Designing an antibody Fv against a LON peptidase substrate-binding domain

The target is a LON peptidase substrate-binding domain-containing protein from Mesorhizobium sp., possibly represented here by just one domain.

Target sequence: MRDFVLFPQMTVPVFVGRDKTRRAVEHAMAGDRRVLVVAQRQATDDDPGNLDSLYPVGVTASVINCQTQVDGVLKVSVFGLQRAAILHLVNADFLAAEVAPVEEQRRQSAEAVARSSAVLDTYQSYANIDFSSLPRRAKARLGLPSIGDPGVLADTLAPLLSISIEQKQQLLETSDVVARLEKILDLMKAGRPENGPEPAG

Starting antibody: VH: QVQLVQSGAEVKKPGSSVKVSCKASGGTFILQVISWVRQAPGQGLEWMGGIFLQFDTTNYAQKFQGRVTITADESTSTAYMELSSLRSEDTAVYYCARGQIVLGRPLLGFRVWGQGTLVTVSS VL: AIRMTQSPSSVSASVGDRVTITCRASQGDDLLVAWYQQKPGRAPKLLISTLSPRYSGVPSRFSGGGSGRGFTLTISSLQLEDFATYYCQQFDDITSTFGQGTKVEIK

A model of the two together, with the target as the first chain:
């Protein structure tokens, strides 16, 4: 992807031209519907066959839907599964890579839980929301039970921050969940919300 | 910061169609929810429908189902509302508005509104 | 479809008065509701929602209440700039509905 960073648990459309990338999607559709989504270092690079032109960590994803646009470009809806490190590219008729899962650190630690609590409290101020006063239907719609998982919280908030692709990629590459949450906390304190209400008086 | 700028006023004959544009600036367009709301002269607000670009889903109010089509063009960061088989009671100001997103979910509240587009349907 | 019925349809009031506008849903439980102010020739302005007790630039005299199917907007001490039309809105997972509006006029 040229100008977007995919995180685990995220659903997003991706637009794919007529090249090795298109053939990779078509190959996945014939099989297990699995693709690797990775950002490019330079948004104008049309041939991502060089490992140096890609960031080293992407997200394995499931293809939910694929449709051809009027101009021949594929619109591919993907769901992010887990972080994957790119080991090397595979020479084939379609773009492929050998990957390894990224092992996360401190995801279930006491430090991660404490940081997730601080991040969630800061997000409430940042977005001007009181989660404790919401009806149960609204809490469920927001996914608040799963937000209690520190890794899920980090990956839910990261794509929503008003920050650069490089900064989002750095969050994706931060396998230590405590460190990832700390970075998110600092970024929220430094910025204003794009999608939230302004603070109440 | 997101801003919404709509196309200009239009005069249409009964039975024709109108397509109103809404250009978004600021933020990440694919992560937005764009809704359409109309207001006839001297009348209240009517929600017509919306598009959630991230999930490629559209939803329409039952009153407009079959006559309204909401689309988006990511390359130009523009949403569109097309209303067909126009009648005189379709004379109204048409607004686009951005839905509030909390924890990656579209929730209630239109904080950002376009300036409105007057569509006049007359014989 | 959920219908939102506002009451009253209009109110004539003086500066300093307490004004309460009620909005009732035809069905559903635990609905999310927003309140808007609209002045002639302008787009609506979001005041309050179930998610947020007051948005930026909204004076503290505006407050929201209610749950389930019945909701209120209260202006504790009406000011000259508060004469406008007010709308409630509900939003479910799929669709949304506005109330018919309440016009607040100077007495």
């Amino acid at each position: 992807m040229r100008d977007f960073v995919l995180f685990p648990q995220m659903t997003v459309p991706v637009f794919v031209g007529r090249d090795k990338t298109r053939r990779a999607v078509e190959h996945a559709m014939a099989g297990d519907r699995r693709v690797l989504v990775v950002a490019q270092r330079q948004a104008t690079d049309d041939d991502p066959g060089n490992l140096d032109s890609l960031y080293p960590v992407g997200v394995t994803a499931s293809v939910i839907n694929c449709q051809t646009q009027v101009d021949g470009v594929l619109k591919v809806s993907v769901f992010g599964l887990q972080r994957a490190a790119i080991l090397h590219l595979v020479n084939a008729d379609f773009l492929a890579a050998e990957v390894a899962p990224v092992e996360e650190q401190r995801r279930q630690s006491a430090e991660a839980v404490a940081r997730s609590s601080a991040v969630l409290d800061t997000y409430q101020s940042y977005a001007n929301i009181d989660f404790s006063s919401l009806p149960r239907r609204a809490k469920a719609r927001l996914g608040l039970p799963s937000i209690g998982d520190p890794g899920v919280l980090a990956d839910t908030l990261a794509p929503l921050l008003s920050i650069s692709i490089e900064q989002k990629q750095q969050l994706l590459e931060t396998s230590d969940v405590v460190a990832r949450l700390e970075k998110i906390l600092d970024l929220m304190k430094a910025g204003r919300p794009e999608n939230g209400p302004e603070p109440a008086g | 910061q997101v801003q919404l700028v709509q196309s200009g006023a239009e005069v249409k004959k009964p039975g024709s169609s109108v397509k109103v544009s809404c250009k978004a600036s600021g933020g990440t367009f694919i992560l937005q929810v764009i809704s359409w709301v109309r207001q006839a002269p001297g009348q209240g607000l009517e929600w017509m429908g919306g598009i959630f670009l991230q999930f490629d889903t559209t939803n329409y109010a039952q009153k407009f189902q079959g006559r309204v089509t909401i689309t988006a063009d990511e390359s130009t960061s523009t949403a569109y509302m097309e209303l067909s088989s126009l009648r005189s009671e379709d004379t109204a100001v048409y607004y686009c508005a951005r839905g509030q997103i909390v924890l990656g979910r579209p929730l209630l509240g239109f904080r950002v509104w376009g300036q409105g587009t007057l569509v006049t349907v007359s014989s | 479809a959920i219908r939102m019925t506002q009451s009253p349809s209009s109110v004539s009031a003086s500066v300093g008065d307490r004004v309460t506008i009620t909005c009732r849903a035809s069905q559903g439980d635990d609905l999310l509701v927003a309140w808007y102010q609209q002045k002639p020739g302008r787009a609506p302005k979001l005041l309050i929602s179930t998610l947020s007790p007051r948005y930026s630039g909204v004076p503290s005299r505006f407050s929201g209440g209610g749950s389930g199917r019945g909701f209120t907007l209260t202006i504790s001490s009406l000011q000259l700039e508060d004469f406008a039309t007010y709308y409630c809105q509900q939003f479910d997972d799929i669709t949304s509905t506005f109330g018919q509006g309440t016009k607040v006029e100077i007495k």

Numbering runs sequentially along each chain. The site spans two regions of the target. Strands bearing Thr11, Pro13 and Lys75 face the heavy chain, while helices and loops around Tyr123 to Leu144 meet heavy-chain CDR-H3 and the light chain. All structures and binding effects are computed, and none has been tested experimentally. Each design is compared with the reference, the best design so far.

We begin with heavy-chain L103F and light-chain L51V. Leu103 nestles among target Tyr123, Phe131, Leu142, Leu144 and Leu157, hydrogen-bonding to Tyr123 through its backbone; Leu51 touches target Leu134. The design ranks worse. Val51 adds a backbone bond to Asp130, but Phe103 loses Tyr123, Phe131 and Leu157, suggesting that the ring fits this hydrophobic pocket poorly.

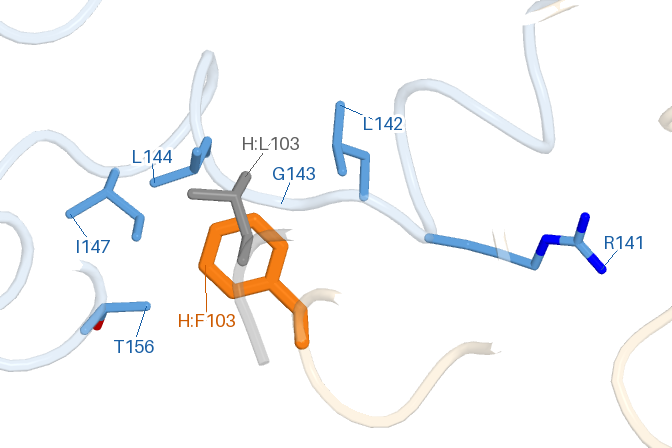
Heavy-chain L103F near Leu142, Leu144 and Thr156, with the old side chain gray, the new one orange and target residues blue. The close-ups each come from a single predicted structure, whose polar contacts are dashed; only those that persist from model to model count as bonds in the text.

Heavy-chain R98T, at a CDR-H3 position without steady target contact, comes with light-chain L51D, which replaces the leucine against target Leu134. Predicted affinity falls, and no reliable binding arrangement emerges. A charge beside Leu134 may be costly, though either edit could be responsible.

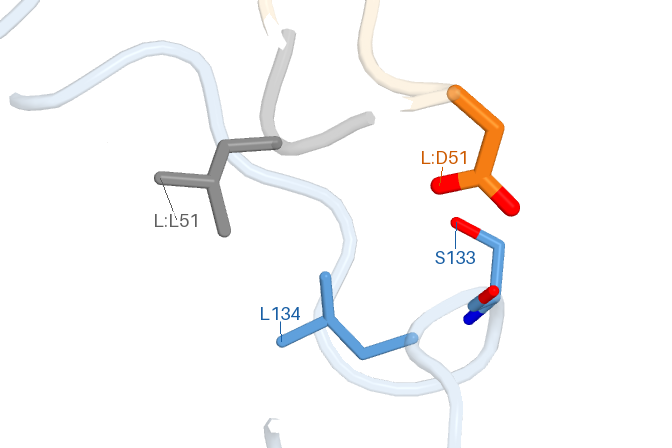
Light-chain L51D beside target Ser133 and Leu134.

Next come heavy-chain R98K and R105L. Arg98 has no stable partner, whereas Arg105 bonds to the backbone of target Arg141 and rests on Leu142. The pair is predicted to be tolerated, with no clear gain. Lys98 only grazes the target, and Leu105 lies against Arg141 and Leu142, perhaps trading a hydrogen bond for comparable packing.

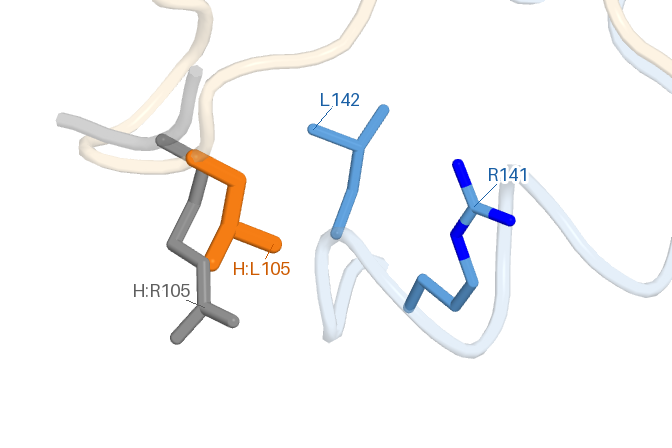
Heavy-chain R105L with target Arg141 and Leu142.

Heavy-chain F55R replaces a CDR-H2 ring resting on target Thr11, and light-chain D92E lengthens a CDR-L3 residue whose backbone bonds to target Arg141. Together they are predicted to improve binding and become the reference. Arg55 finds no steady partner, while Glu92 forms salt bridges with Arg137 and Arg141. Its longer reach is a plausible explanation, although neither edit is isolated.

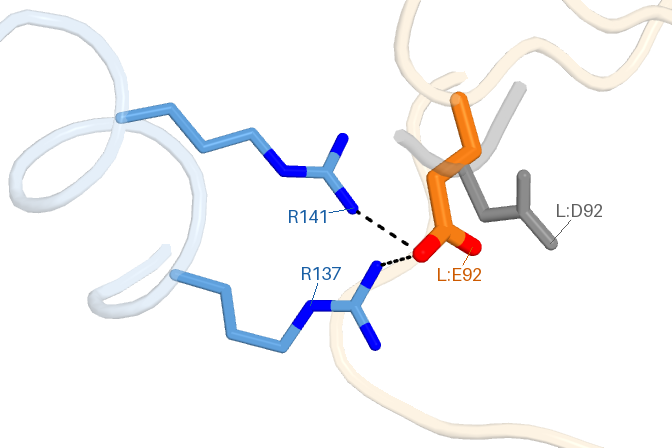
Light-chain D92E with target Arg137 and Arg141.

Light-chain L51V now appears alone, shortening the CDR-L2 side chain on target Leu134. It ranks better and is carried forward. Val51 keeps Leu134 and gains a backbone bond to Asp130, while light-chain Pro53 and Tyr55 engage Asn128. The smaller hydrophobe may let the loop settle closer. This also points to Phe103 as the earlier liability.

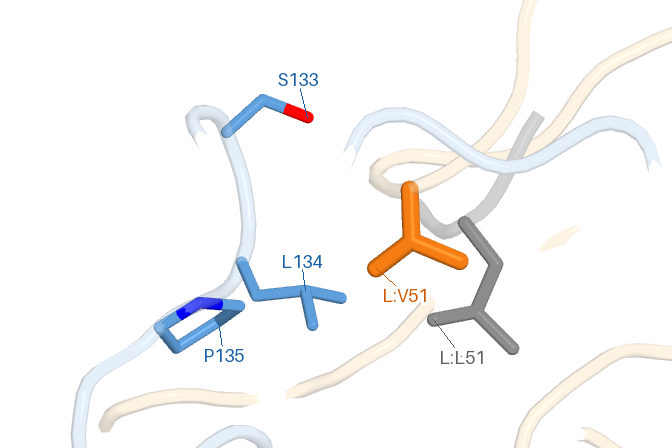
Light-chain L51V beside target Ser133, Leu134 and Pro135.

Heavy-chain Q54A and R55A trim CDR-H2. Gln54 bonds to the backbone of target Thr11 and touches Val12; Arg55 makes no lasting contact. The combination is predicted to be damaging. Neither alanine engages the target, so losing the glutamine's hold on the strand is the likely cost.

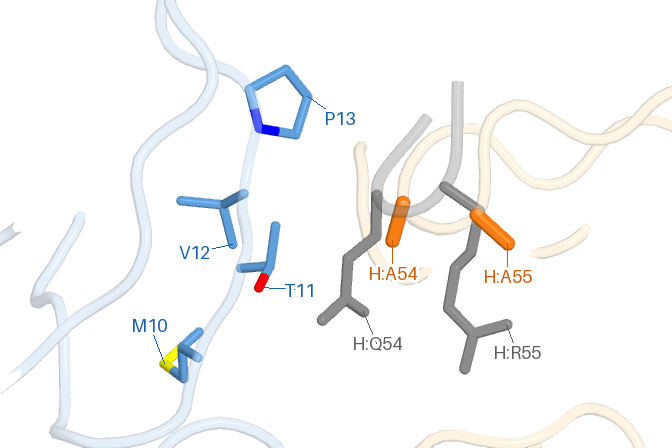
Heavy-chain Q54A and R55A near target Met10, Thr11, Val12 and Pro13.

In CDR-H3, heavy-chain L107I changes a residue against target Leu142, and R111G removes a side chain bonded to the backbone of Glu194. This design ranks worse. Ile107 touches more of the target, adding Leu134, Ala138 and Arg141, but Gly111 contributes no contact and heavy-chain Leu103 loses Phe131. These losses may outweigh the extra packing.

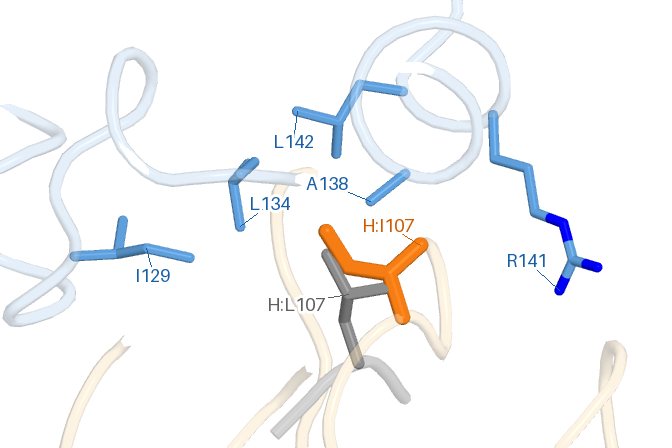
Heavy-chain L107I among target Ile129, Leu134, Ala138, Arg141 and Leu142.

Heavy-chain L53P alters a residue brushing target Pro13, while light-chain D29E alters one whose backbone bonds to Arg137. Predicted affinity drops. Pro53 still skims Pro13, Glu29 loses the bond, and light-chain Val51 releases Asp130 and Leu134. The light chain seems less well seated, though the responsible edit is unclear.

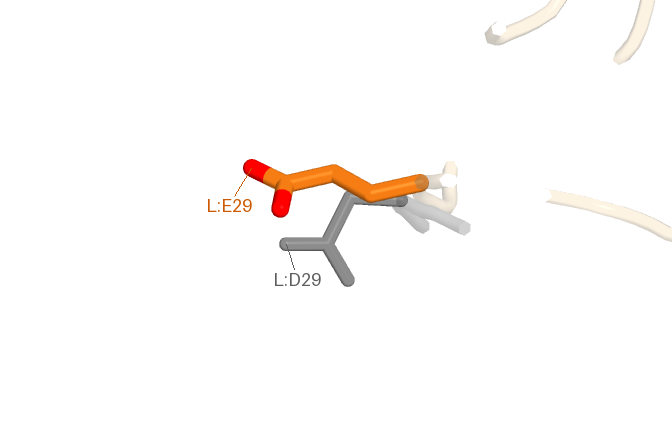
Light-chain D29E, with no target residue near enough to draw.

Heavy-chain R111H replaces the arginine bonded to target Glu194, and light-chain D30W replaces a CDR-L1 aspartate against Pro135. The pair is predicted to impair binding. His111 has no steady contact, while Trp30 engages Arg137 and Arg141. The antibody shifts and CDR-H1 loses Phe4 and Met10, so gains on one side may come at the other's expense.

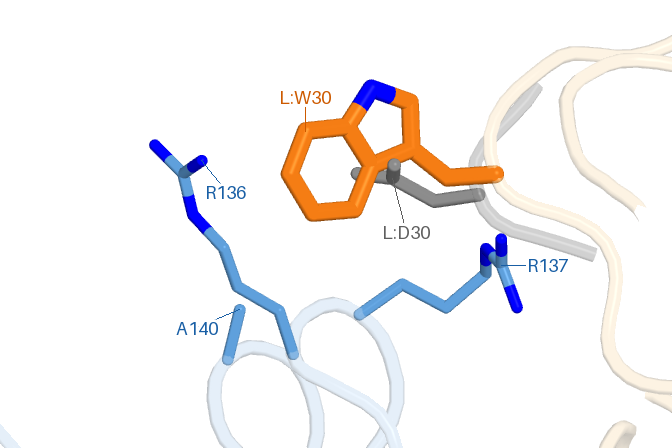
Light-chain D30W near target Arg136, Arg137 and Ala140.

Heavy-chain R111Q again replaces Glu194's partner, this time with light-chain E92K; in the current reference, Glu92 has no persistent contact. Predicted affinity falls sharply. Gln111 makes no steady contact, Lys92 scarcely meets Arg141, and the antibody moves, breaking the bond from heavy-chain Gln54 to Thr11. Repulsion between lysine and the target's arginines may compound the loss of Arg111.

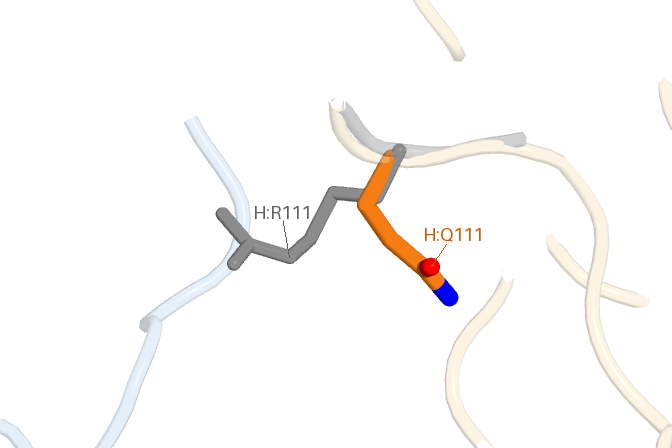
Heavy-chain R111Q, with no target residue within drawing range.

Heavy-chain Q54A by itself removes the side chain that holds target Thr11 and Val12. It ranks far worse, and the antibody has no dependable modeled placement. Alanine cannot supply that hydrogen bond, which supports Gln54 as an anchor. The contacts do not explain why the double alanine design suffers less.

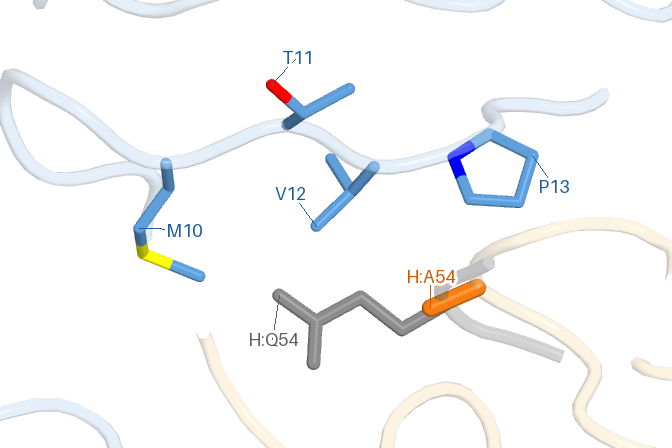
Heavy-chain Q54A beside target Met10, Thr11, Val12 and Pro13.

Heavy-chain T28Y and V102I enlarge two residues. Thr28, in CDR-H1, touches target Phe4 and bonds to Lys168; Val102, in CDR-H3, sits against Ile129 and Leu142. The result is predicted to be strongly damaging. Tyr28 keeps only glancing contacts, and Ile102 reaches Phe131 as heavy-chain Leu103 loses it. Crowding at either position could be the cause.

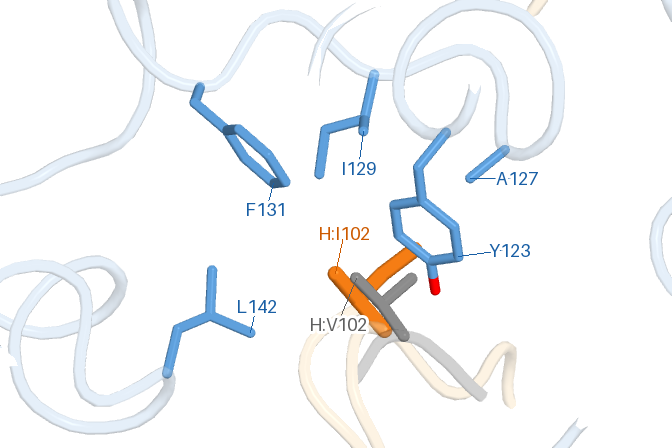
Heavy-chain V102I among target Tyr123, Ala127, Ile129, Phe131 and Leu142.

Heavy-chain L108G removes a CDR-H3 side chain that grazes target Ala127 and Asn128, while light-chain Y55L replaces a CDR-L2 ring on Asn128. These edits are predicted to be advantageous and form the new reference. Gly108 has no steady contact, Leu55 meets Asn128 and Asn195, and heavy-chain Leu107 and light-chain Leu32 gain Leu134. Less bulk may let the loops repack, although some bonds are lost, including Val51's to Asp130.

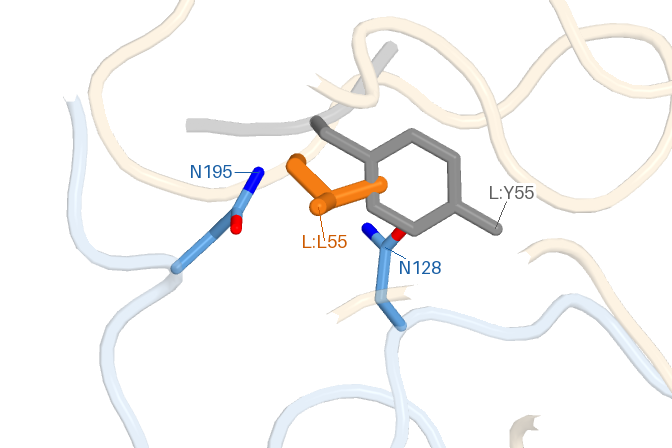
Light-chain Y55L with target Asn128 and Asn195.

Light-chain L55F puts a ring in place of the leucine against target Asn128 and Asn195. Predicted affinity is essentially unchanged, so Leu55 stays. Phe55 only skims those residues, Gly196 and Pro197, suggesting that snug packing here is dispensable.

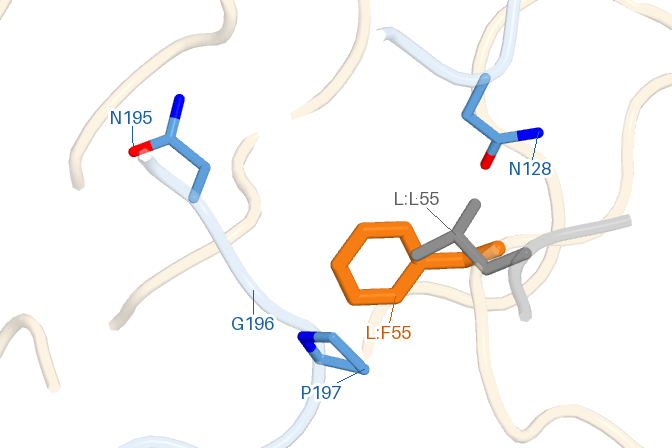
Light-chain L55F near target Asn128, Asn195, Gly196 and Pro197.

Light-chain L55R gives that same position, beside target Asn128 and Asn195, a positive charge. It ranks about level, and the reference stands. Arg55 exchanges the packing for a salt bridge with Glu198, so this position appears to accept varied chemistry.

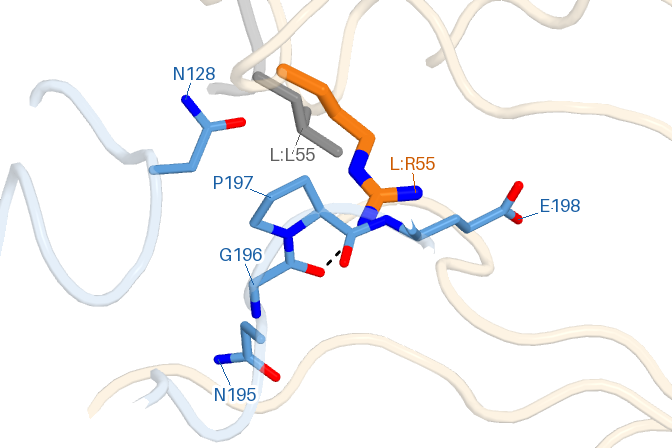
Light-chain L55R near target Asn128, Asn195 and Glu198.

Heavy-chain L31Q changes a CDR-H1 leucine against target Phe4, Met10 and Pro159. It accompanies heavy-chain R111F, whose arginine now bonds to the backbone of Ala127. The design is predicted to impair binding. Phe111 lies along Asn195 to Pro197, Gln31 leaves Phe4 and Met10, and the shifted antibody loses Gln54's strand contacts. Polar glutamine probably suits that hydrophobic patch poorly, and phenylalanine cannot replace arginine's hydrogen bond.

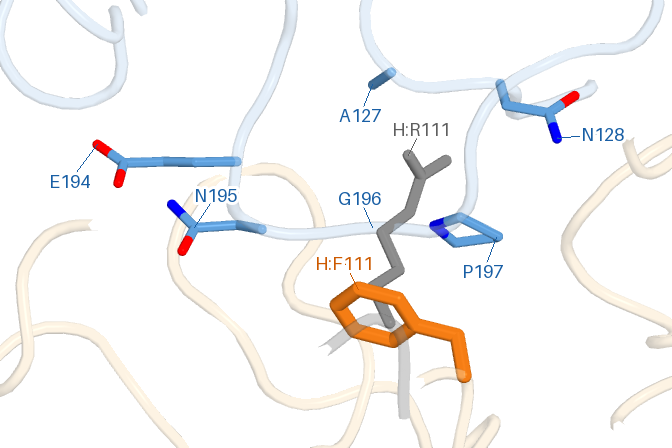
Heavy-chain R111F near target Ala127, Asn128 and Glu194 to Pro197.

Light-chain E92D and D93E swap the lengths of neighboring acids. Glu92 again bridges target Arg137 and Arg141, while Asp93 merely brushes Arg141. The swap ranks worse. Glu93 rests against Arg141, but Asp92 forms neither salt bridge, consistent with reach mattering at position 92.

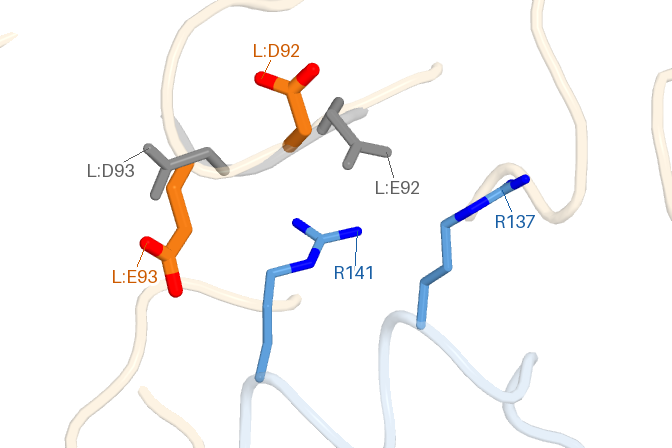
Light-chain E92D and D93E with target Arg137 and Arg141.

The best design overall carries heavy-chain F55R and L108G with light-chain L51V, Y55L and D92E. It ranks far better than the start, and its predicted interface is moderately confident.

Final antibody: VH: QVQLVQSGAEVKKPGSSVKVSCKASGGTFILQVISWVRQAPGQGLEWMGGIFLQRDTTNYAQKFQGRVTITADESTSTAYMELSSLRSEDTAVYYCARGQIVLGRPLGGFRVWGQGTLVTVSS VL: AIRMTQSPSSVSASVGDRVTITCRASQGDDLLVAWYQQKPGRAPKLLISTVSPRLSGVPSRFSGGGSGRGFTLTISSLQLEDFATYYCQQFEDITSTFGQGTKVEIK

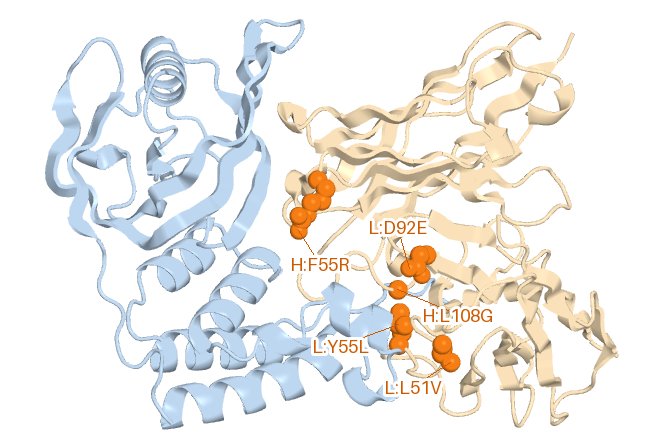
The whole final complex, with the target pale blue, the antibody pale orange and side chains that differ from the start as orange spheres.

So what does this target want? The predictions favor holding both regions at once. On the strand side, that means heavy-chain Gln54 bonded to the Thr11 backbone, Asp56 paired with Lys75, and small Thr28 and hydrophobic Leu31 against Phe4. On the helical side, it means aliphatic heavy-chain Val102, Leu103 and Leu107 against the surface formed by Tyr123, Ile129, Phe131 and Leu142, with Arg111 available to bond to the target backbone. The light chain fares best with compact valine at 51 and long, acidic glutamate at 92, facing Arg137 and Arg141. Light-chain 55 is permissive.

The clearest edit to avoid is heavy-chain Q54A. With less certainty, because the edits come in pairs, the predictions also disfavor rings at heavy-chain 28 and 103, glutamine at heavy-chain 31, replacing heavy-chain Arg111, an acid at light-chain 51, tryptophan at light-chain 30 and a positive charge at light-chain 92.